The target is an archease domain-containing protein from Chloroflexota, and the sequence used here may be one domain of a longer protein. Archeases are best known as small helper proteins for the RNA ligase RtcB. The binder is an antibody Fv, a heavy variable domain (VH) paired with a light variable domain (VL).

Target sequence: MDEPAWREIEHTADWALEIRGKDHAQLFENAARGMASLLGGRSVGRRTSRKRLRLIAPDWETLLVDWLSELLFWLEEDGLILQDVRIEKVNEMEIRAEATGTKGTDLRRHIKAVTYNDLAIRALEGGLETTIVFDV

Starting binder, VH then VL: VH: EVQLLESGGRLVQPGGSLTLSCAASGFTINNRGMSWLRQAPGKGLEWVSGIYTYGGVTYYAASVKGRFTISRDNSKNTLYLQMNSLTADDTAVYYCAKPGGSGNLWLNLHYWGQGTLVTVSS VL: DIQMTQSPSTLSASVGDRVNITCRASQSIEDYLAWYQQKPGKAPKFLMYKADSLQTGVPSRFSGSGSGTEFTLTISSLQPDDFATYYCQHAYYPPTTFGQGTKVEIK

The two are predicted to dock like this:
């Protein structure tokens, strides 16, 4: 199937994304870009900010939540629009990555939290899929 | 300005229970990892427990696993440590601590409270 | 779990001396090492992270080096404010552990 890397799922009180990737690195990368798309906004100027991240977690689902939570904090704290993300290393226990952002305006919504209750990464033929619910 | 204030330390008999509190101000407690640490009189520092950001994954040192429970109440901006089955080895000053900045190194303990003394003795 | 071993346990020095404190990890922690200073009756103060990066407000006479399993904290010219106990800590993965401490005393 030729499905998008992510798509928004209608939710009554919160926002949700369905995320796909061929492997965990792509899944985590697409999750970051999907979350940034929910945040919205327009870049103002050309100066970039960079963030290097290393996170440790006990399993894939926790690592995904921690990954998105740290990015969310950084982007919102500094008022940034995600420009790029590069996964340098990812396994069940650890992610190392670099992200870049630029100053933004017109942000759509504040995400309060990345939730992981009942979160599961599922294997599909040729890749991985999960659904992430954001508390807004 | 970040401030952390521990409370609840007191004298407790062996086998007893106690809950410590850490009141936080100057930041929102649920968007940072938080830790409890302790220092027995005249001894070095020991990390006891941690709770990670929004998802609340918890970690424990082997010496306290199964007996202690870390938690937080976001509406009160307060971190807790429930301590059960206390022994004399748990006598210490207990600190809460938080990492600095946007945190990719949540085990770096940038801010500390002043500590609260727990004494476990007959 | 990763064990952290400091040496010496106690160090006597005079103002103006160069002081070195060594920390060893039981396995590689890359450069994920932090240093703390503690004075009697006070909470620890965060000095340094990533083995050699000074926290804001820490005097430049403090420096750090090392990677893998062996690390050193150096005070290039000891000042009266530097008499304290120093701890290393790995920040590699939980559970984190500290060295047993090095007390720097006035000679």
């Amino acid at each position: 199937m030729d499905e998008p890397a992510w798509r928004e799922i209608e939710h009554t009180a919160d926002w949700a994304l369905e995320i796909r990737g061929k492997d965990h690195a792509q899944l985590f990368e697409n999750a970051a870009r999907g979350m940034a798309s929910l945040l919205g906004g327009r870049s103002v100027g050309r100066r970039t900010s960079r963030k290097r991240l290393r996170l440790i977690a006990p399993d894939w689902e926790t690592l995904l939540v921690d990954w998105l939570s740290e990015l969310l904090f950084w982007l919102e704290e500094d008022g940034l629009i995600l420009q790029d993300v590069r996964i340098e290393k990812v396994n069940e226990m650890e992610i190392r990555a670099e992200a870049t952002g630029t100053k933004g305006t017109d942000l759509r919504r504040h995400i309060k939290a990345v939730t992981y209750n009942d979160l599961a990464i599922r294997a599909l033929e040729g890749g991985l899929e999960t659904t992430i619910v954001f508390d807004v | 300005e970040v401030q952390l204030l521990e409370s609840g330390g007191r004298l407790v008999q062996p086998g007893g229970s106690l809950t410590l509190s850490c009141a936080a101000s100057g930041f929102t407690i649920n968007n940072r990892g938080m830790s409890w640490l302790r220092q027995a009189p005249g001894k070095g520092l020991e990390w006891v427990s941690g709770i990670y950001t929004y998802g609340g994954v918890t970690y424990y040192a082997a010496s306290v696993k199964g007996r202690f429970t870390i938690s937080r109440d976001n509406s009160k901006n307060t971190l807790y440590l429930q301590m059960n089955s206390l022994t004399a080895d748990d006598t210490a000053v207990y600190y809460c601590a938080k990492p600095g900045g946007s945190g990719n190194l949540w085990l770096n303990l940038h801010y500390w409270g002043q500590g609260t003394l727990v004494t476990v003795s007959s | 779990d990763i064990q952290m071993t400091q040496s010496p346990s106690t160090l006597s020095a005079s103002v103006g001396d160069r002081v070195n404190i060594t920390c060893r990890a039981s396995q590689s922690i890359e450069d994920y090492l932090a240093w703390y200073q503690q004075k009697p009756g006070k909470a620890p103060k965060f000095l340094m992270y990533k083995a050699d990066s000074l926290q804001t407000g820490v005097p430049s006479r403090f420096s750090g080096s090392g990677s893998g399993t062996e690390f050193t904290l150096t005070i290039s010219s000891l000042q009266p404010d530097d008499f304290a106990t120093y701890y290393c800590q790995h920040a590699y993965y939980p559970p984190t552990t500290f060295g047993q401490g090095t007390k720097v005393e006035i000679k």

Residues are numbered sequentially along each chain, not by an antibody numbering scheme. Every structure here is a model, and every change in binding is a computed prediction, not a laboratory measurement.

The starting design sits on a patch of mixed character. One side is a helix that presents the target's Asp66, Ser69, Glu70 and Phe73: two acids, a small polar residue and an aromatic ring. Beside it run strands carrying the basic residues Lys51, Arg54 and Arg96, with Pro58 and Tyr116 in nearby loops. In the model, VH lies mostly over the helix and VL over the basic strands. Each variant below is built on the incumbent, meaning the best design so far, and is compared with it.

The first mutation is Y32I in VL, in the first light-chain loop. The binder with Y32I should bind the target less avidly than the incumbent. Tyr32 rests against the target's Arg54 in the starting model, whereas Ile32 has no reliably modelled position, so its contacts can't be read. One likely reason is size: isoleucine is shorter than tyrosine and offers less surface to a long arginine side chain. The starting design remains the incumbent.

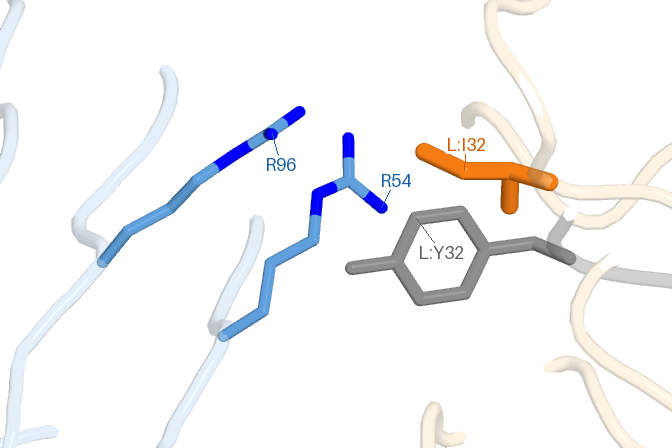
Close-up of Y32I in VL, with the old side chain in gray, the new one in orange and the target's Arg54 and Arg96 in blue. Throughout, dashed lines are the polar contacts of just the one model drawn; the text goes by what most predictions agree on, which may be fewer bonds.

Next comes N31R in VH, in the first heavy-chain loop. The N31R variant is predicted to gain affinity for the target. Asn31 lies against the target's Phe73, and so does Arg31, so the list of partners doesn't explain the gain. Arginine is much the longer side chain, and it may simply cover more of the phenylalanine ring. N31R is carried forward.

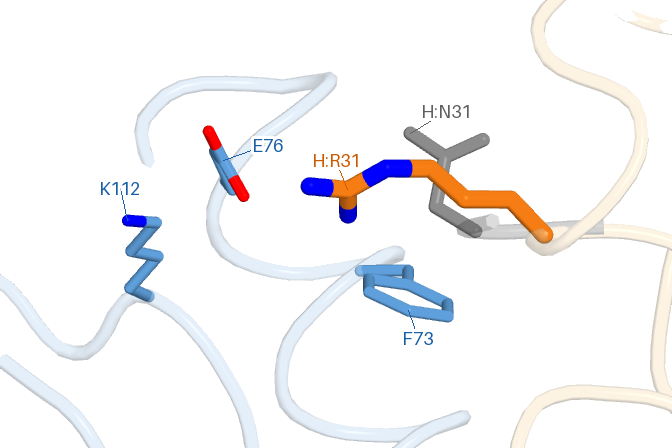
Close-up of N31R in VH, with the target's Phe73, Glu76 and Lys112.

The next variant carries two mutations, Y52Q in VH and Y92F in VL. According to the prediction, it binds the target better than the incumbent. In VH, Tyr52 leans on the target's Asp66, while the side chain of Gln52 hydrogen-bonds to the backbone of Ile56. In VL, Tyr92 both touches Arg54 and hydrogen-bonds to it through its own backbone; Phe92 keeps the backbone bond. Elsewhere in VL, Ala91 gains a backbone hydrogen bond to Arg54, and Pro94 settles against Ile56. Glutamine's polar side chain is well suited to bonding with exposed backbone, which may help, but the mutations arrive together and the gain can't be assigned to either. Both are carried forward.

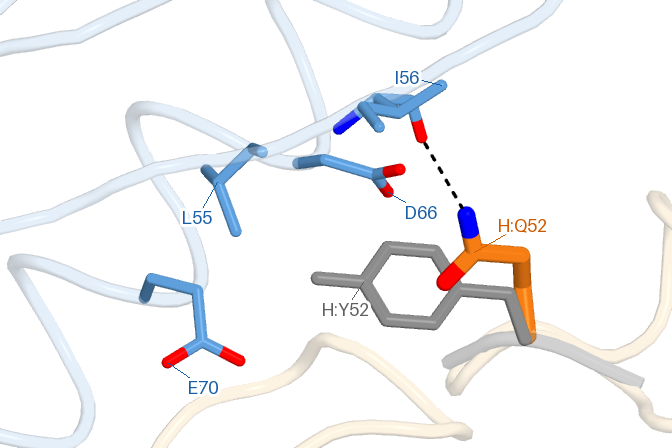
Close-up of Y52Q in VH, with the target's Leu55, Ile56, Asp66 and Glu70.

E30R in VL reverses a charge in the first light-chain loop. Binding by the E30R variant is predicted to trail that of the incumbent by a large margin. Glu30 forms a salt bridge with the target's Arg96. Arg30 has no reliably modelled position, but the likely problem is charge: a positive side chain is offered to a basic part of the target, where it should be repelled rather than held. The incumbent stays as it was.

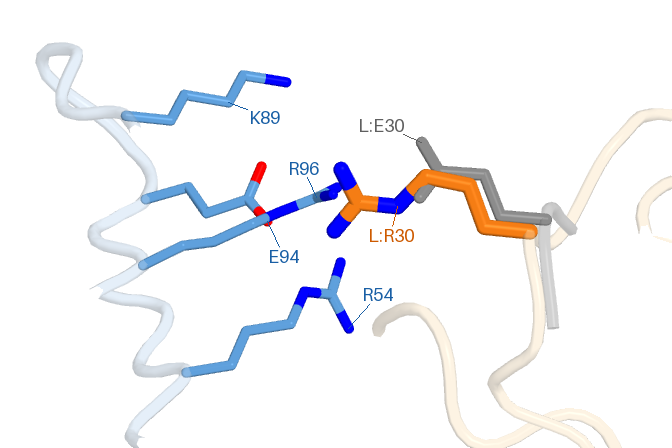
Close-up of E30R in VL, laid onto the earlier design's pose, with the target's Arg54, Lys89, Glu94 and Arg96.

Y32E returns to VL position 32, this time with an acid. Y32E may render the binder less potent at binding the target, relative to the incumbent. Opposite charges might seem a good match for Arg54, yet Glu32 makes only marginal contact with it, where Tyr32 rests firmly against it. VH Ser102 picks up a backbone hydrogen bond to Lys51 and contacts with Phe73 and Trp74, but these evidently don't make up the difference. As with isoleucine, the shorter side chain probably covers too little of Arg54. The mutation is dropped.

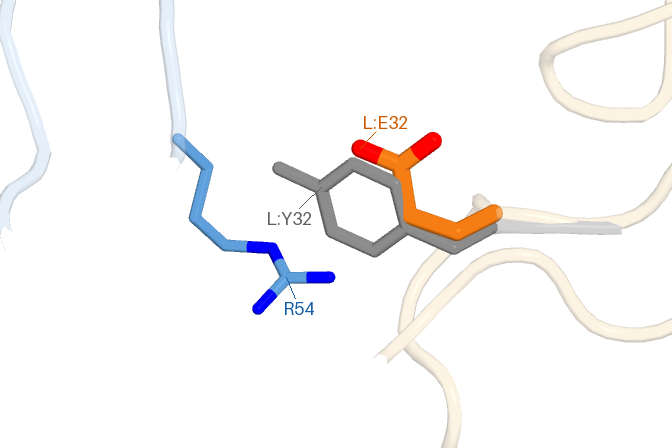
Close-up of Y32E in VL, the old binder laid onto the new pose, with the target's Arg54.

Y93T in VL trims a large side chain in the third light-chain loop. The binder with Y93T should bind the target about as avidly as the incumbent. Tyr93 lies against the target's Ile56 and Met93 and hydrogen-bonds to Glu94. Thr93 is much smaller and only grazes Ile56, and the backbone bond from VL Ala91 to Arg54 disappears too. On contacts alone a loss would be expected, so these interactions may contribute little to the predicted binding. Without a gain, the mutation isn't adopted.

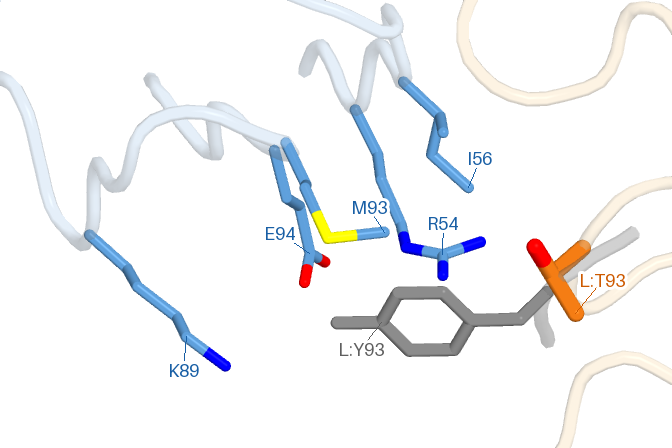
Close-up of Y93T in VL, with the target's Arg54, Ile56, Lys89, Met93 and Glu94.

Another variant pairs Q52Y in VH, which restores the original tyrosine, with Y93T in VL. This variant is predicted to lose affinity for the target. Tyr52 still hydrogen-bonds to the backbone of Ile56, as Gln52 does, and Thr93 again only grazes Ile56. Around them, VH Thr53 gains a hydrogen bond to Asp66, and VH Tyr54 moves from Ser69 to Val114 and Thr115, while the Ala91 backbone bond to Arg54 is lost. Y93T alone makes little difference, so suspicion falls on Q52Y, although the two could also interact. The contacts don't show why tyrosine would be the poorer choice. The incumbent keeps Gln52 and Tyr93.

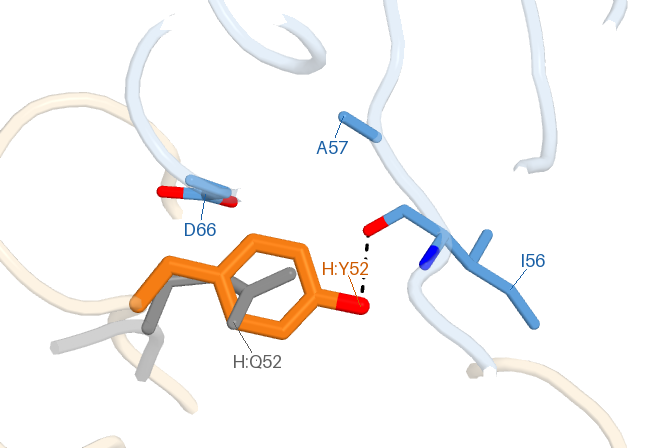
Close-up of Q52Y in VH, with the target's Ile56, Ala57 and Asp66.

E30L in VL tests position 30 with a greasy, uncharged side chain. According to the prediction, the E30L variant binds the target far worse than the incumbent. Glu30 has its salt bridge with Arg96; Leu30 has no reliably modelled position, and whatever its placement it carries no charge with which to replace that bridge. Together with E30R, this suggests that the negative charge itself matters, beyond the need to avoid a positive one. Glu30 stays.

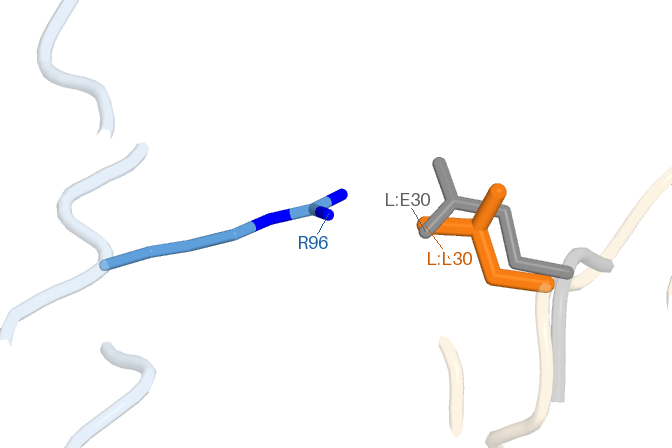
Close-up of E30L in VL, laid onto the earlier design's pose, with the target's Arg96.

G55S in VH adds a small polar side chain to the second heavy-chain loop. Binding by the G55S variant is predicted to surpass that of the incumbent. Gly55 has no lasting contact with the target in the incumbent, whereas Ser55 hydrogen-bonds to Asp66 through its backbone. Its neighbor Tyr54 now also reaches Asp66 and Glu70, with a hydrogen bond to the latter. Since the new bond at position 55 comes from the backbone, the serine side chain may help indirectly, perhaps by making the loop less flexible than glycine does. G55S is carried forward.

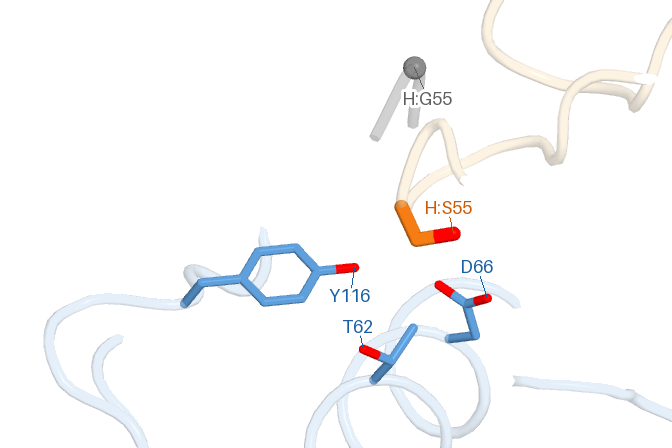
Close-up of G55S in VH, the old binder laid onto the new pose, with the target's Thr62, Asp66 and Tyr116.

G101R in VH places a long, positive side chain in the third heavy-chain loop. G101R may render the binder about equally potent at binding the target, relative to the incumbent. Gly101 has no lasting contact, while Arg101 forms salt bridges with the target's Glu77 and Asp78, a natural match of charges. In VL, however, Tyr32 loses its contact with Arg96, Ala91 its backbone bond to Arg54, and Tyr93 its contact with Glu94. The new bridges may be offset by these losses. The incumbent is unchanged.

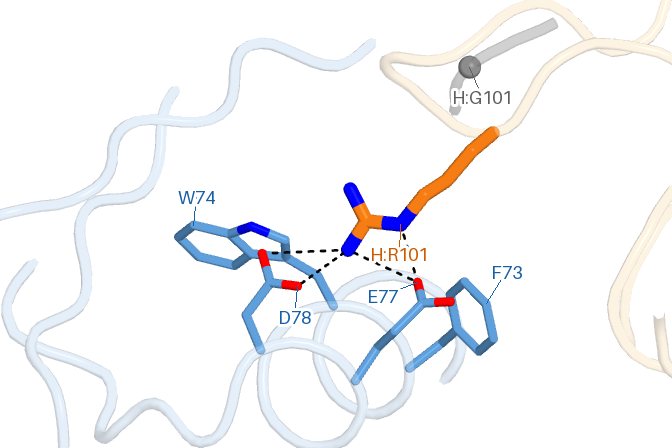
Close-up of G101R in VH, with the target's Phe73, Trp74, Glu77 and Asp78.

Y32M brings a third replacement to VL position 32. The binder with Y32M should bind the target about as avidly as the incumbent. Tyr32 now touches both Arg54 and Arg96; Met32 keeps the contact with Arg54 but not the one with Arg96. Methionine has no ring, yet it is long, and that reach may be enough to preserve the contact that glutamate largely loses. Tyr32 is retained.

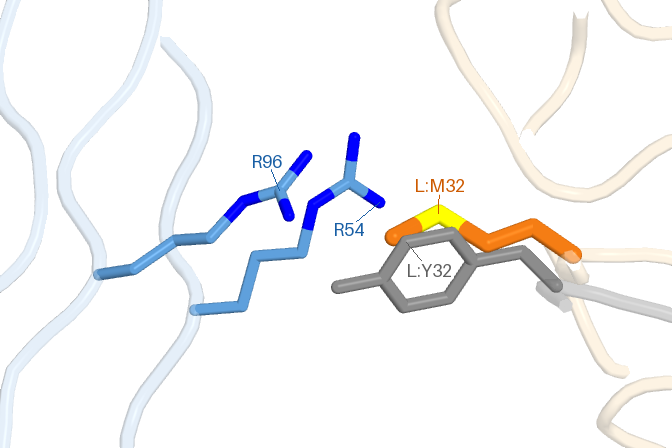
Close-up of Y32M in VL, with the target's Arg54 and Arg96.

W106N in VH swaps a bulky aromatic residue for a small polar one in the third heavy-chain loop. The W106N variant is predicted to gain affinity for the target. Neither Trp106 nor Asn106 has a lasting contact with the target. What does change is in VL, and it is all loss: the Ala91 backbone bond to Arg54, and Tyr93's hydrogen bond and packing with Glu94. The contacts therefore don't explain the gain, and any benefit must be indirect. W106N is carried forward.

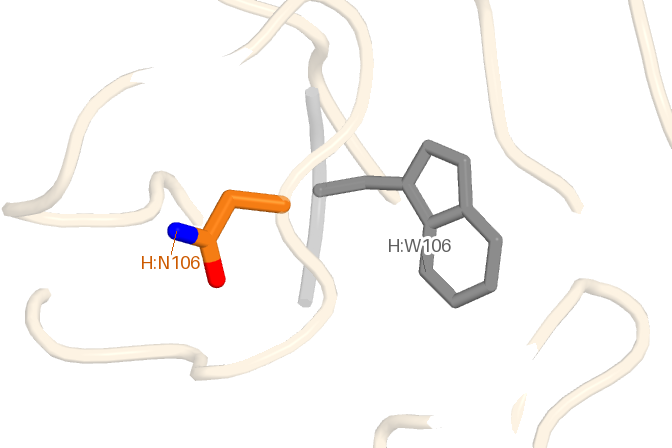
Close-up of W106N in VH, where no target residue is close enough to be drawn.

Two VH mutations come together next, Y54F and G103Y. According to the prediction, this variant binds the target far worse than the incumbent. Tyr54 touches Asp66, Ser69 and Glu70 and hydrogen-bonds to Glu70; Phe54 touches Ser69, Glu70 and Phe73, but without a hydroxyl its side chain can't make that bond. Gly103 hydrogen-bonds to Glu70 through its backbone, a bond that is missing once Tyr103 lies against Arg52 instead. VH Leu105 also leaves Ile56, and VL Glu30 loses a salt bridge with Lys89. VH Arg31 gains a salt bridge with Glu76, and VL Tyr93 regains Glu94, without rescuing the prediction. The two mutations can't be separated here, and neither is kept.

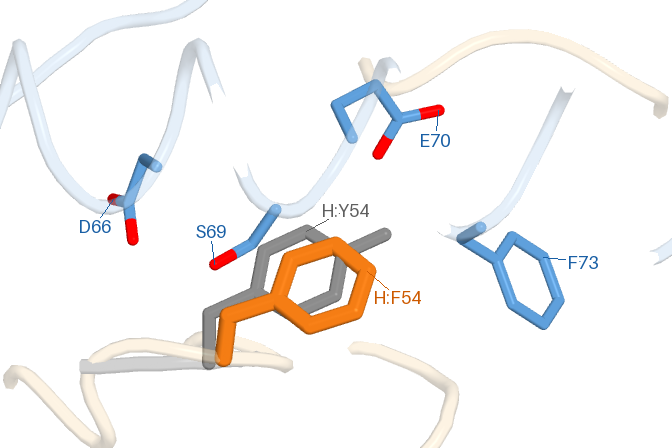
Close-up of Y54F in VH, with the target's Asp66, Ser69, Glu70 and Phe73.

G103Y appears again in VH, now beside V57T. Binding by this variant is predicted to trail that of the incumbent by a large margin. Thr57 stays against Pro58 just as Val57 does. Tyr103 only skims Arg52, Leu53 and Arg54, and the backbone bond from position 103 to Glu70 is again absent. The hydrogen bonds from VH Gln52 and Ser55 to Asp66 go as well, as does the Glu30 bridge to Lys89, while Tyr93 regains Glu94. G103Y is common to both of these poor variants, so it is the likelier culprit, perhaps because a bulky side chain doesn't fit where glycine has none; no variant tests it alone. The incumbent stands.

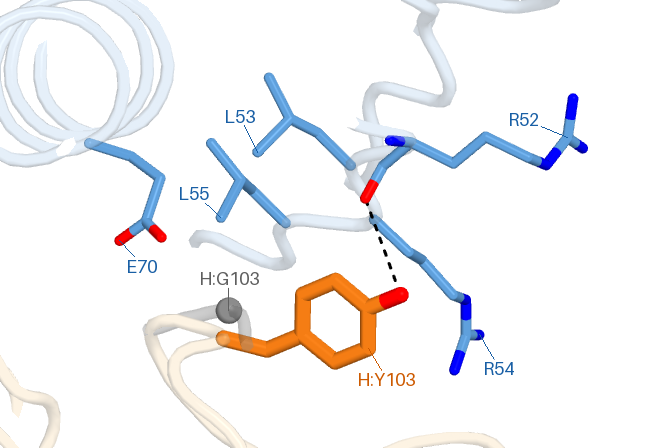
Close-up of G103Y in VH, with the target's Arg52, Leu53, Arg54, Leu55 and Glu70.

The best design overall is thus the starting binder with N31R, Y52Q, G55S and W106N in VH and Y92F in VL, and it is predicted to bind far better than the start.

Final binder, VH then VL: VH: EVQLLESGGRLVQPGGSLTLSCAASGFTINRRGMSWLRQAPGKGLEWVSGIQTYSGVTYYAASVKGRFTISRDNSKNTLYLQMNSLTADDTAVYYCAKPGGSGNLNLNLHYWGQGTLVTVSS VL: DIQMTQSPSTLSASVGDRVNITCRASQSIEDYLAWYQQKPGKAPKFLMYKADSLQTGVPSRFSGSGSGTEFTLTISSLQPDDFATYYCQHAFYPPTTFGQGTKVEIK

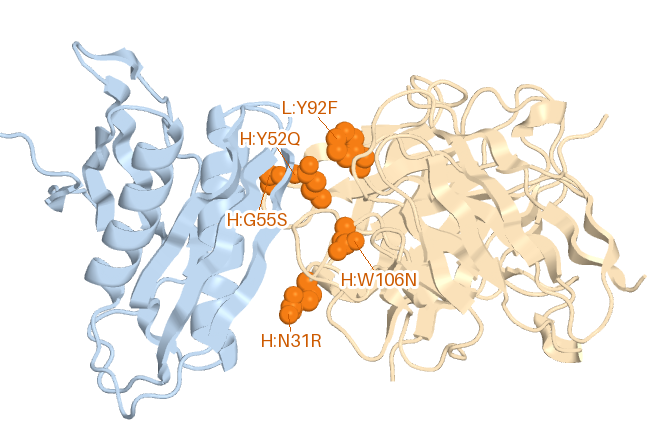
The whole final complex, with the target in pale blue, the binder in pale orange and the side chains that differ from the start as orange spheres.

What does this target want from a binder? On the basic strands, the predictions most clearly favor an acid at VL position 30, where Glu30 bridges Lys89 and Arg96 in the final model; both a positive and a greasy replacement are expected to cost a great deal. At VL position 32 they favor a side chain long enough to stay on Arg54, tyrosine or methionine, over isoleucine or glutamate. VL position 93 appears tolerant, since threonine does about as well there as tyrosine.

Over the helix, the predictions favor a long arginine at VH position 31 against Phe73, and serine over glycine at position 55, beside Asp66. Glutamine looks preferable to tyrosine at position 52, where it reaches the backbone of Ile56 and also Asp66, though both tests there involved a second mutation. Tyr54, which hydrogen-bonds to Glu70, is worth keeping, but its value was never isolated. Gly103 is best left small, with the same caution. Position 101 accepts arginine without apparent benefit, and asparagine at position 106 is favored for reasons the contacts don't reveal. In short, the predictions favor matching the target's charges, keeping good coverage of Arg54 and Phe73, and avoiding bulk where a glycine's backbone does the work.